# Designing a minibinder for a DsrE family protein

The target is a bacterial DsrE family protein.

Target sequence: MSKIAIILHAEPGTHDSLGRALHALLYSKELNEEGHEVKLIFDGGGTKWIEEFSKEHKMTPLYQTLKSAGIISGVCDHCVTAFGVEKDLVRKEGLPLVSEYNGHPSIAKLVSSGFQIITL

Starting binder sequence: PDAAELDRIMRFMARFFYRNGRRFDAAAFKRALRRRYPYLYRRYGKNADFRYSPERSKLYMSFFDGGDLYLVKRRVPQ

The two are predicted to dock like this:
């Protein structure tokens, strides 16, 4: 068993960023199924995916599966404001707004806890 | 993917949903799908993500085929 943090930074709007978001969800699902501890984090422009996934998106059922499994561990508190994402939307989605280091999720906390880190 | 096979899954999903009082438990549905339609479960349902949206009154299945992600949906009126 390993500890894996997947941090999605790529914001919606391009074919490449769609692929990065898909792989963030797919990696999270596969690693969890293999018995690893997984933390999926939406950071930077990646916070805008919460808006997309709240709609009728192709990836919304997969996102909901991961959310229900407790795999989505954080949404950057500062970055939702910076990228114009409504905090009320994030709260309605049942996701934690995280402000651990200067308004952001703490990368050092993940490292100190033994997480291997994948950024997309 | 085969449209008739997907339609059969979605019709079965709707029957399961109505039989359970318009509530949907994805894990329980996957077990029911495996029991009733083992081929459709292996082909589509095993790795699929099933969802009910009360806000949209729709049932959803998303699944991979040939590396592509597909979404099928079915209305379930009030």
């Amino acid at each position: 068993m390993s500890k894996i943090a997947i941090i999605l930074h790529a914001e919606p709007g391009t074919h490449d960023s769609l692929g990065r978001a898909l792989h963030a969800l797919l990696y999270s699902k596969e690693l969890n199924e293999e018995g690893h501890e997984v933390k999926l984090i939406f950071d930077g422009g990646g916070t805008k995916w919460i808006e997309e996934f709240s709609k009728e998106h192709k990836m919304t059922p997969l996102y909901q599966t991961l959310k229900s499994a407790g795999i989505i561990s954080g949404v950057c508190d500062h970055c939702v404001t910076a990228f114009g994402v409504e905090k009320d939307l994030v709260r309605k989605e049942g996701l934690p707004l995280v402000s651990e280091y200067n308004g952001h999720p703490s990368i050092a906390k993940l490292v100190s806890s033994g997480f291997q880190i994948i950024t997309l | 993917p085969d449209a008739a096979e997907l339609d059969r899954i979605m019709r079965f999903m709707a029957r399961f949903f109505y039989r359970n009082g318009r509530r949907f438990d994805a894990a329980a549905f996957k077990r029911a799908l495996r029991r009733r339609y083992p081929y459709l479960y292996r082909r589509y349902g095993k790795n699929a993500d099933f969802r009910y949206s009360p806000e949209r009154s729709k049932l959803y299945m998303s699944f991979f085929d040939g590396g592509d992600l597909y979404l099928v949906k079915r209305r379930v009126p009030q």

All structures and outcomes here are computed predictions rather than measurements, and real binding may differ.

## Design 1

With the starting binder as the reference, what does swapping its leucine 69 to glutamine do?

Result: Binding is expected to stay about the same. Gln69, on the third strand, rests against target Lys58 and Met59, but the starting binder has no reliable placement for comparison. The swap is not kept.

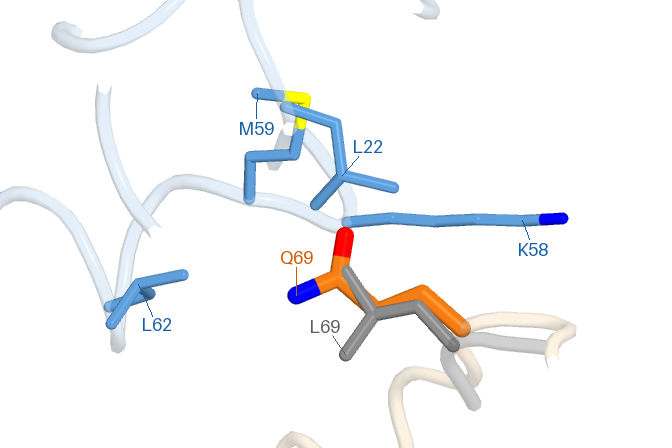
Leucine 69 (gray) to glutamine (orange), with target Leu22, Lys58, Met59 and Leu62 in blue. In every panel, a dashed line is a polar contact in that particular model; a bond that most other predictions lack is treated as absent in the text.

## Design 2

What happens on swapping the binder's asparagine 47 to tyrosine, aspartate 49 to methionine, arginine 56 to histidine and tyrosine 60 to lysine?

Result: This design is expected to be a weaker binder. The swaps lie in the third helix, first strand, a loop and second strand, respectively. Neither version docks convincingly, so contacts cannot explain the decline. The reference stands.

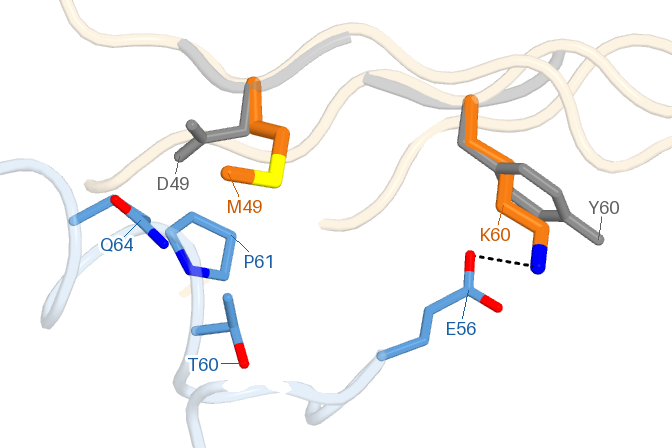
Aspartate 49 to methionine and tyrosine 60 to lysine, with the old binder overlaid on the new pose beside target Glu56, Thr60, Pro61 and Gln64.

## Design 3

How does the binder respond to swapping serine 62 to glycine on its second strand?

Result: A stronger binder is expected, and it becomes the reference. The binder now takes a defined position, with Gly62 just brushing target Pro61. So faint a contact explains little, though removing the side chain may let the sheet settle against the target.

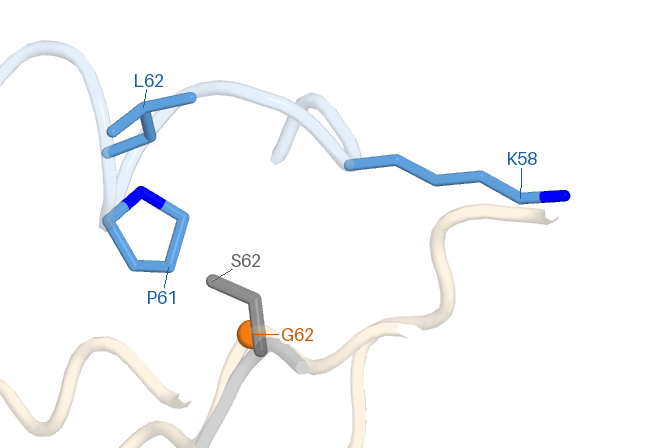
Serine 62 to glycine, with target Lys58, Pro61 and Leu62.

## Design 4

What follows from swapping the binder's aspartate 49 to glutamine, glycine 62 to isoleucine, tyrosine 70 to tryptophan and lysine 73 to histidine?

Result: The design is expected to be a much weaker binder and is dropped. In the reference, Asp49 and Lys73 form salt bridges with target Lys29 and Glu56, respectively, while Gly62 and Tyr70 only graze the target. After these strand swaps, placement becomes uncertain. Lost charge pairs and added bulk could both contribute.

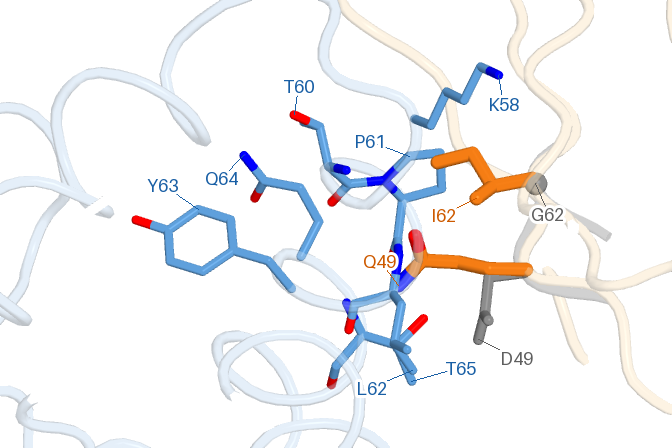
Aspartate 49 to glutamine and glycine 62 to isoleucine, overlaid on the earlier pose with target Lys58 and Thr60 through Thr65.

## Design 5

What about swapping the binder's aspartate 49 to tyrosine, arginine 51 to tyrosine, arginine 56 to lysine and leucine 71 to phenylalanine?

Result: Together they are expected to give a weaker binder, so none is kept. The original residues touch much of the site, including target Lys29, Glu56, Pro61 and Thr65. The new design has no dependable pose, and no single swap can be blamed.

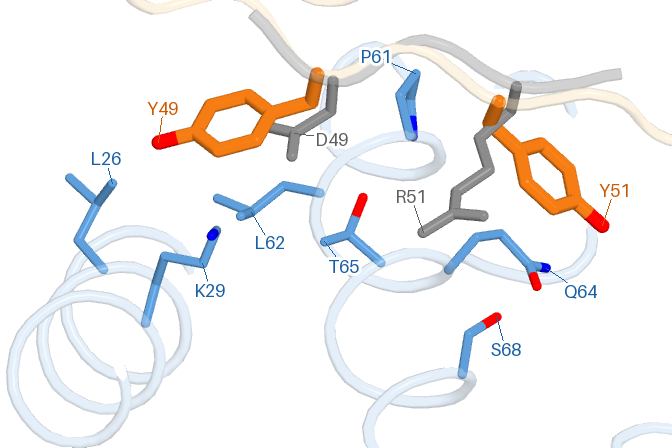
Aspartate 49 to tyrosine and arginine 51 to tyrosine, with target Leu26, Lys29, Pro61, Leu62, Gln64, Thr65 and Ser68.

## Design 6

What does swapping the binder's aspartate 49 to glutamate do?

Result: A weaker binder is expected, and Asp49 stays. Aspartate pairs with target Lys29, lies against Pro61 and Leu62, and hydrogen-bonds to Thr65. Glutamate preserves the charge, yet docking becomes uncertain, suggesting that side-chain length matters too.

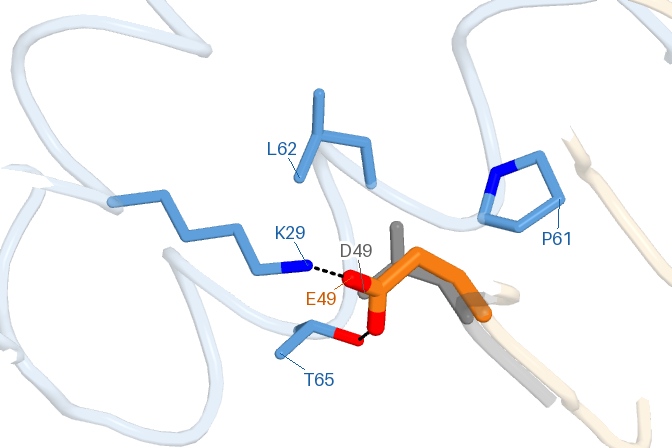
Aspartate 49 to glutamate, with target Lys29, Pro61, Leu62 and Thr65.

## Design 7

How does swapping lysine 73 to tyrosine, on the third strand, affect the binder?

Result: It is expected to be a much weaker binder, so the reference holds. Lys73 lies against target Glu56 and forms a salt bridge with it. A neutral ring cannot replace that charge pair, which may be why no clear pose emerges.

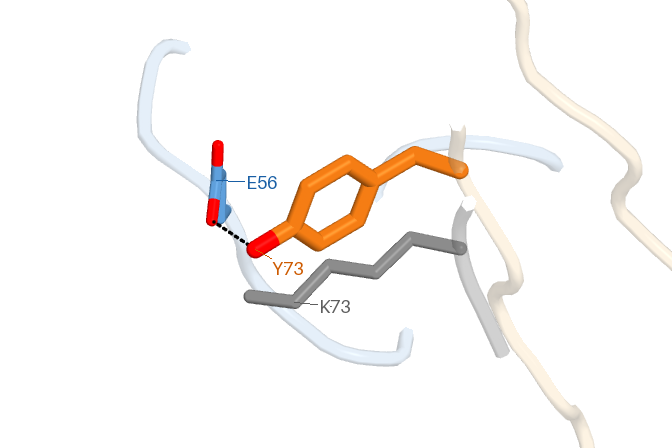
Lysine 73 to tyrosine, with target Glu56.

## Design 8

What happens on swapping the binder's lysine 73 to asparagine?

Result: This too is expected to be a much weaker binder, and Lys73 remains. Asparagine is polar but short and uncharged, and the placement is again unreliable. Both replacements point to a need for a positive charge that reaches target Glu56.

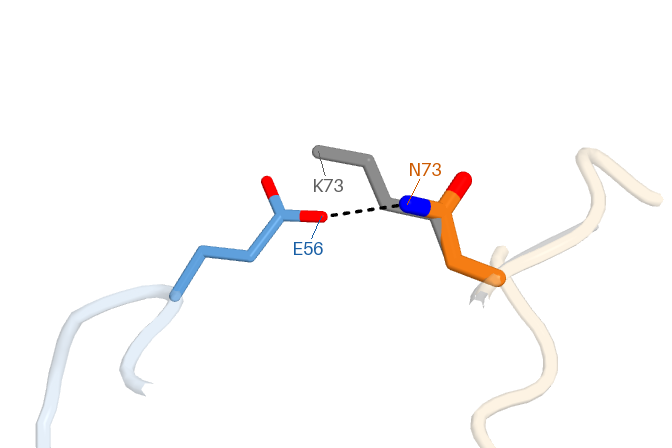
Lysine 73 to asparagine, with target Glu56.

## Design 9

What does swapping arginine 51 to tyrosine, on the binder's first strand, do alone?

Result: The design is expected to be a much stronger binder and becomes the reference. Tyr51 keeps arginine's packing against target Pro61 and Gln64 but gives up its contact and hydrogen bond with Thr65. A backbone hydrogen bond between binder Asn47 and target Lys29 also disappears. These losses do not explain the gain, though a rigid aromatic ring may suit proline better than flexible arginine does. In design 5, the accompanying swaps apparently mask this benefit.

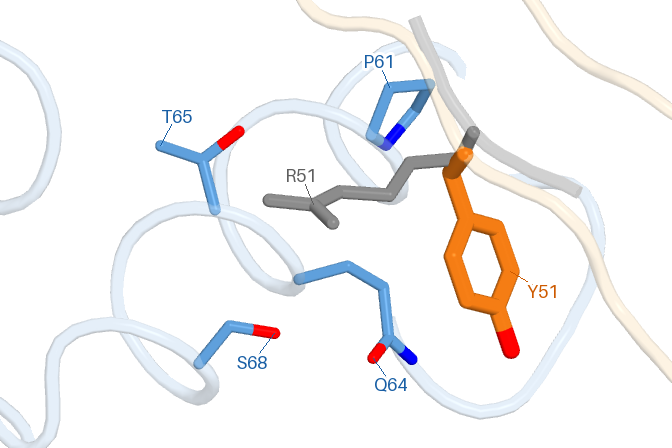
Arginine 51 to tyrosine, with target Pro61, Gln64, Thr65 and Ser68.

## Design 10

What comes of swapping the binder's alanine 3 to glutamate, aspartate 49 to tyrosine, serine 53 to aspartate and glutamate 55 to aspartate?

Result: A weaker binder is expected, and the set is discarded. Tyr49 still touches target Pro61 and Leu62 but lacks aspartate's bonds to Lys29 and Thr65. Shortening binder loop residue 55 removes a salt bridge to target Lys92, while positions 3 and 53 make no lasting contact either way. The lost bonds may outweigh any relief from binder Lys30 no longer sitting near the like-charged target Lys29.

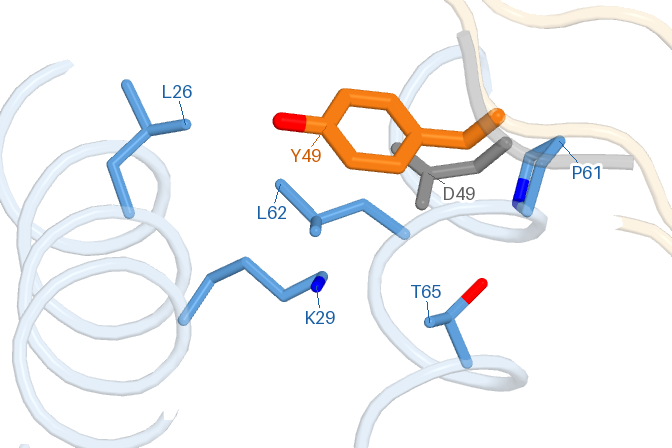
Aspartate 49 to tyrosine, with target Leu26, Lys29, Pro61, Leu62 and Thr65.

## Design 11

How does the binder fare on swapping alanine 26 to proline, lysine 46 to arginine, tyrosine 52 to phenylalanine and phenylalanine 64 to isoleucine?

Result: It is expected to be a stronger binder, and all four swaps enter the reference. Only position 64, on the second strand, consistently meets the target, making hydrophobic contact with its Leu26 before and after. The contacts do not reveal which swap helps or why.

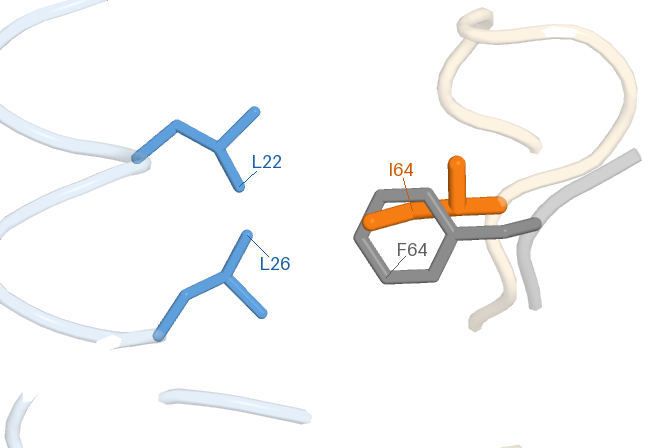
Phenylalanine 64 to isoleucine, with target Leu22 and Leu26.

## Design 12

What is the effect of swapping the binder's aspartate 49 to threonine?

Result: A much weaker binder is expected, so Asp49 is retained. Thr49 still sits against target Pro61 and Leu62 and gains a hydrogen bond to the Leu62 backbone. That apparently cannot make up for losing the salt bridge to target Lys29 and the hydrogen bond to Thr65.

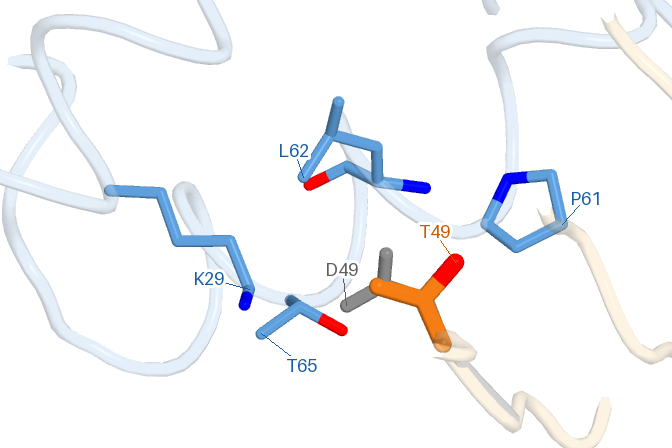
Aspartate 49 to threonine, with target Lys29, Pro61, Leu62 and Thr65.

## Design 13

What about swapping tyrosine 70 to histidine on the binder's third strand?

Result: The design is expected to bind about as well as the reference, which stays unchanged. Either ring only skims target Lys58, so little seems to depend on this contact.

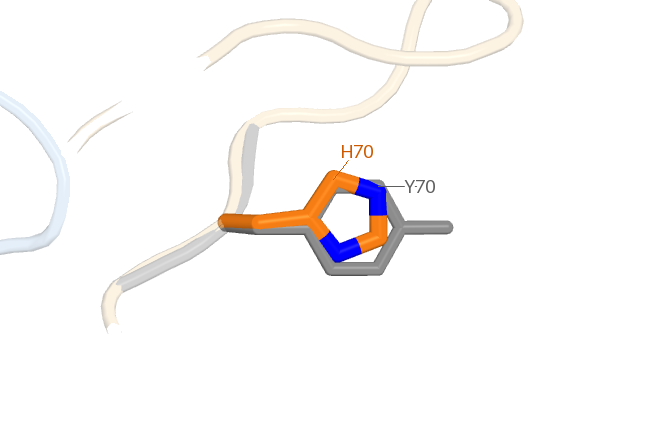
Tyrosine 70 to histidine, with no target residue close enough to draw.

## Design 14

What happens on swapping the binder's arginine 56 to valine?

Result: This is expected to be a much weaker binder and is set aside. From its loop, Arg56 hydrogen-bonds to the backbone of target Ser54 and lies along Glu56. Valine has neither the reach nor a side-chain hydrogen-bond donor, which may explain why the pose becomes uncertain.

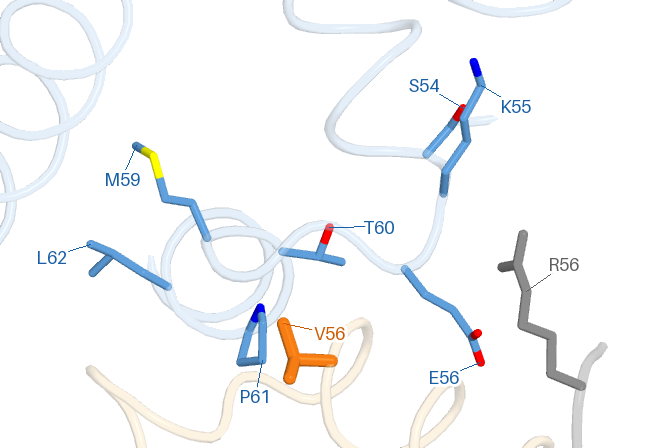
Arginine 56 to valine, overlaid on the earlier pose with target Ser54 through Glu56 and Met59 through Leu62.

## Design 15

What follows from swapping the binder's lysine 58 to arginine, leucine 69 to isoleucine, tyrosine 70 to glutamate and leucine 71 to lysine?

Result: The combination is expected to make a much weaker binder and is not kept. In the reference, binder Lys58 pairs with target Glu56, while the two leucines together cover target Leu22, Glu56, Lys58, Met59 and Pro61. The new design cannot be placed reliably. A positive charge at position 71, beside target Lys58, is one possible cause, but it is not tested alone.

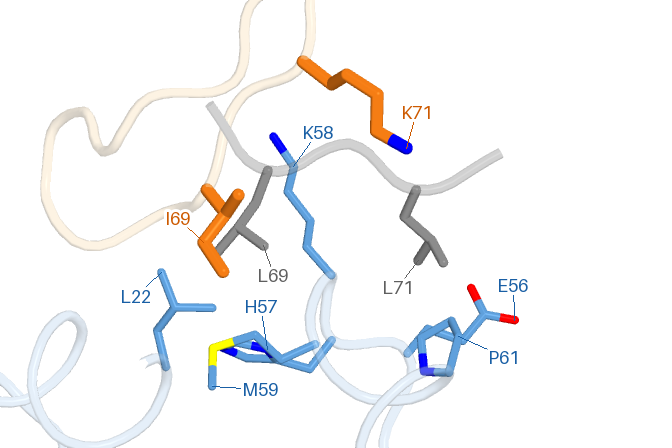
Leucine 69 to isoleucine and leucine 71 to lysine, with target Leu22, Glu56 through Met59, and Pro61.

## Design 16

What does swapping the binder's aspartate 49 to tyrosine do alone?

Result: A much weaker binder is expected, leaving the reference in place. The ring lies against target Lys29, Pro61 and Leu62, but the salt bridge and the Thr65 hydrogen bond are gone. Packing seems a poor substitute for those polar bonds.

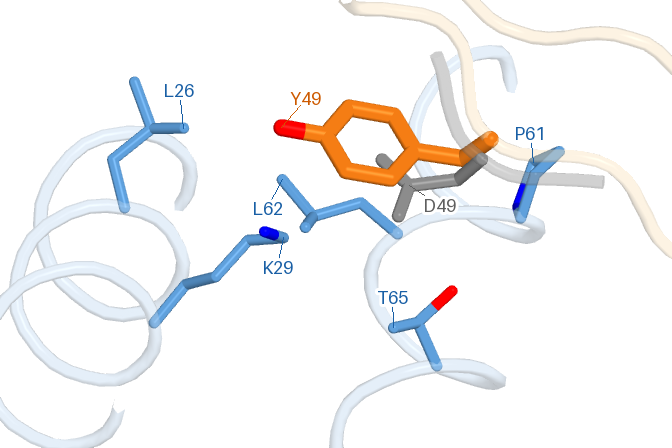
Aspartate 49 to tyrosine, with target Leu26, Lys29, Pro61, Leu62 and Thr65.

## Design 17

How does swapping asparagine 47 to glutamate, in the third helix, affect the binder?

Result: Expected binding is essentially unchanged, and the swap is not adopted. The backbone hydrogen bond to target Lys29, present again in the reference, persists with glutamate. A main-chain contact plausibly depends little on the side chain.

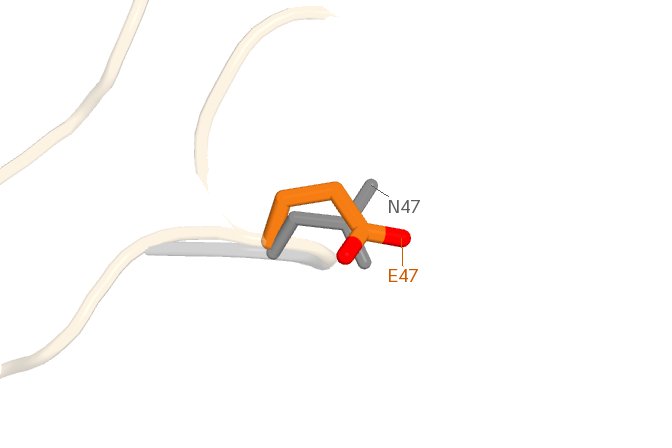
Asparagine 47 to glutamate, with no target residue close enough to draw.

## Design 18

What comes of swapping the binder's alanine 27 to arginine, arginine 46 to lysine, arginine 56 to asparagine and isoleucine 64 to phenylalanine?

Result: The design is expected to be a weaker binder and is dropped. Asn56 loses the hydrogen bond to target Ser54 and hardly reaches Glu56, against which binder Leu71 also stops packing. Phe64 touches target Leu22 as well as Leu26, while binder positions 27 and 46 have no persistent contact. Losing Arg56 is a plausible cause given design 14, though the other swaps may contribute.

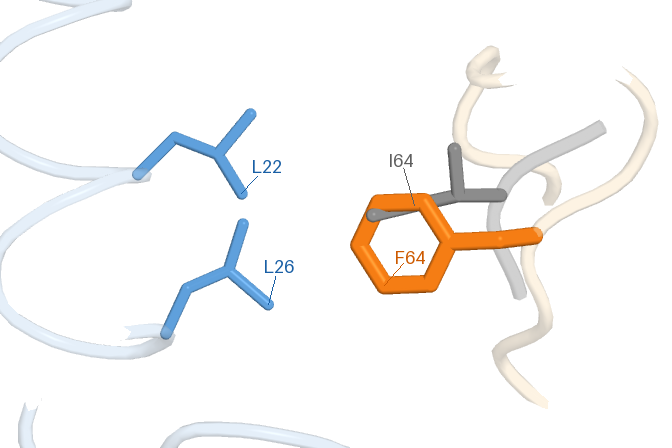
Isoleucine 64 to phenylalanine, with target Leu22 and Leu26.

## What the target wants from a binder

Design 11 is the best overall and is expected to be a much stronger binder than the start. It carries Gly62 from design 3, Tyr51 from design 9, and its own Pro26, Arg46, Phe52 and Ile64.

Final binder sequence: PDAAELDRIMRFMARFFYRNGRRFDPAAFKRALRRRYPYLYRRYGRNADFYFSPERSKLYMGFIDGGDLYLVKRRVPQ

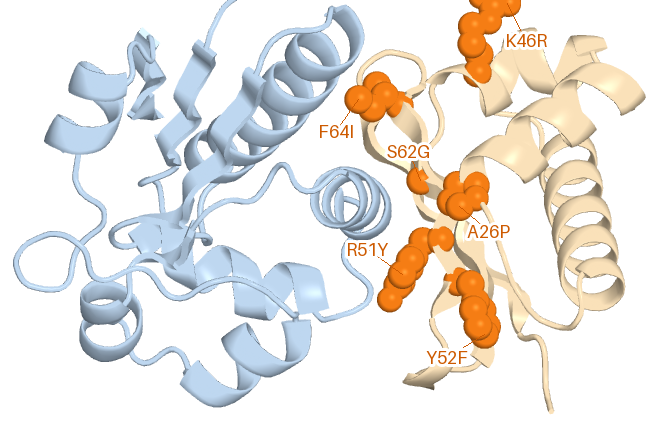
The final complex, with the target in pale blue, the binder in pale orange and side chains that differ from the start as orange spheres.

The predictions favor a short acid at binder position 49, where aspartate links target Lys29 and Thr65. Around target Pro61, they favor tyrosine at binder position 51 and glycine at 62.

Around target Glu56, they favor long, positive side chains: binder Lys73 for a salt bridge and Arg56 for its reach to the target's Ser54 backbone. Binder Lys58 and Tyr60 add a salt bridge and a hydrogen bond to the same glutamate, though neither is tested alone.

Binder Ile64, Leu69 and Leu71 supply nonpolar packing across target Leu22, Leu26, Lys58, Met59 and Pro61. Their individual requirements are less certain, since glutamine at 69 makes little difference in the starting binder.

The predictions argue against lengthening or neutralizing binder Asp49 and against replacing Arg56 or Lys73 with uncharged residues. The single swaps at binder positions 47 and 70 are tolerated but bring no expected gain.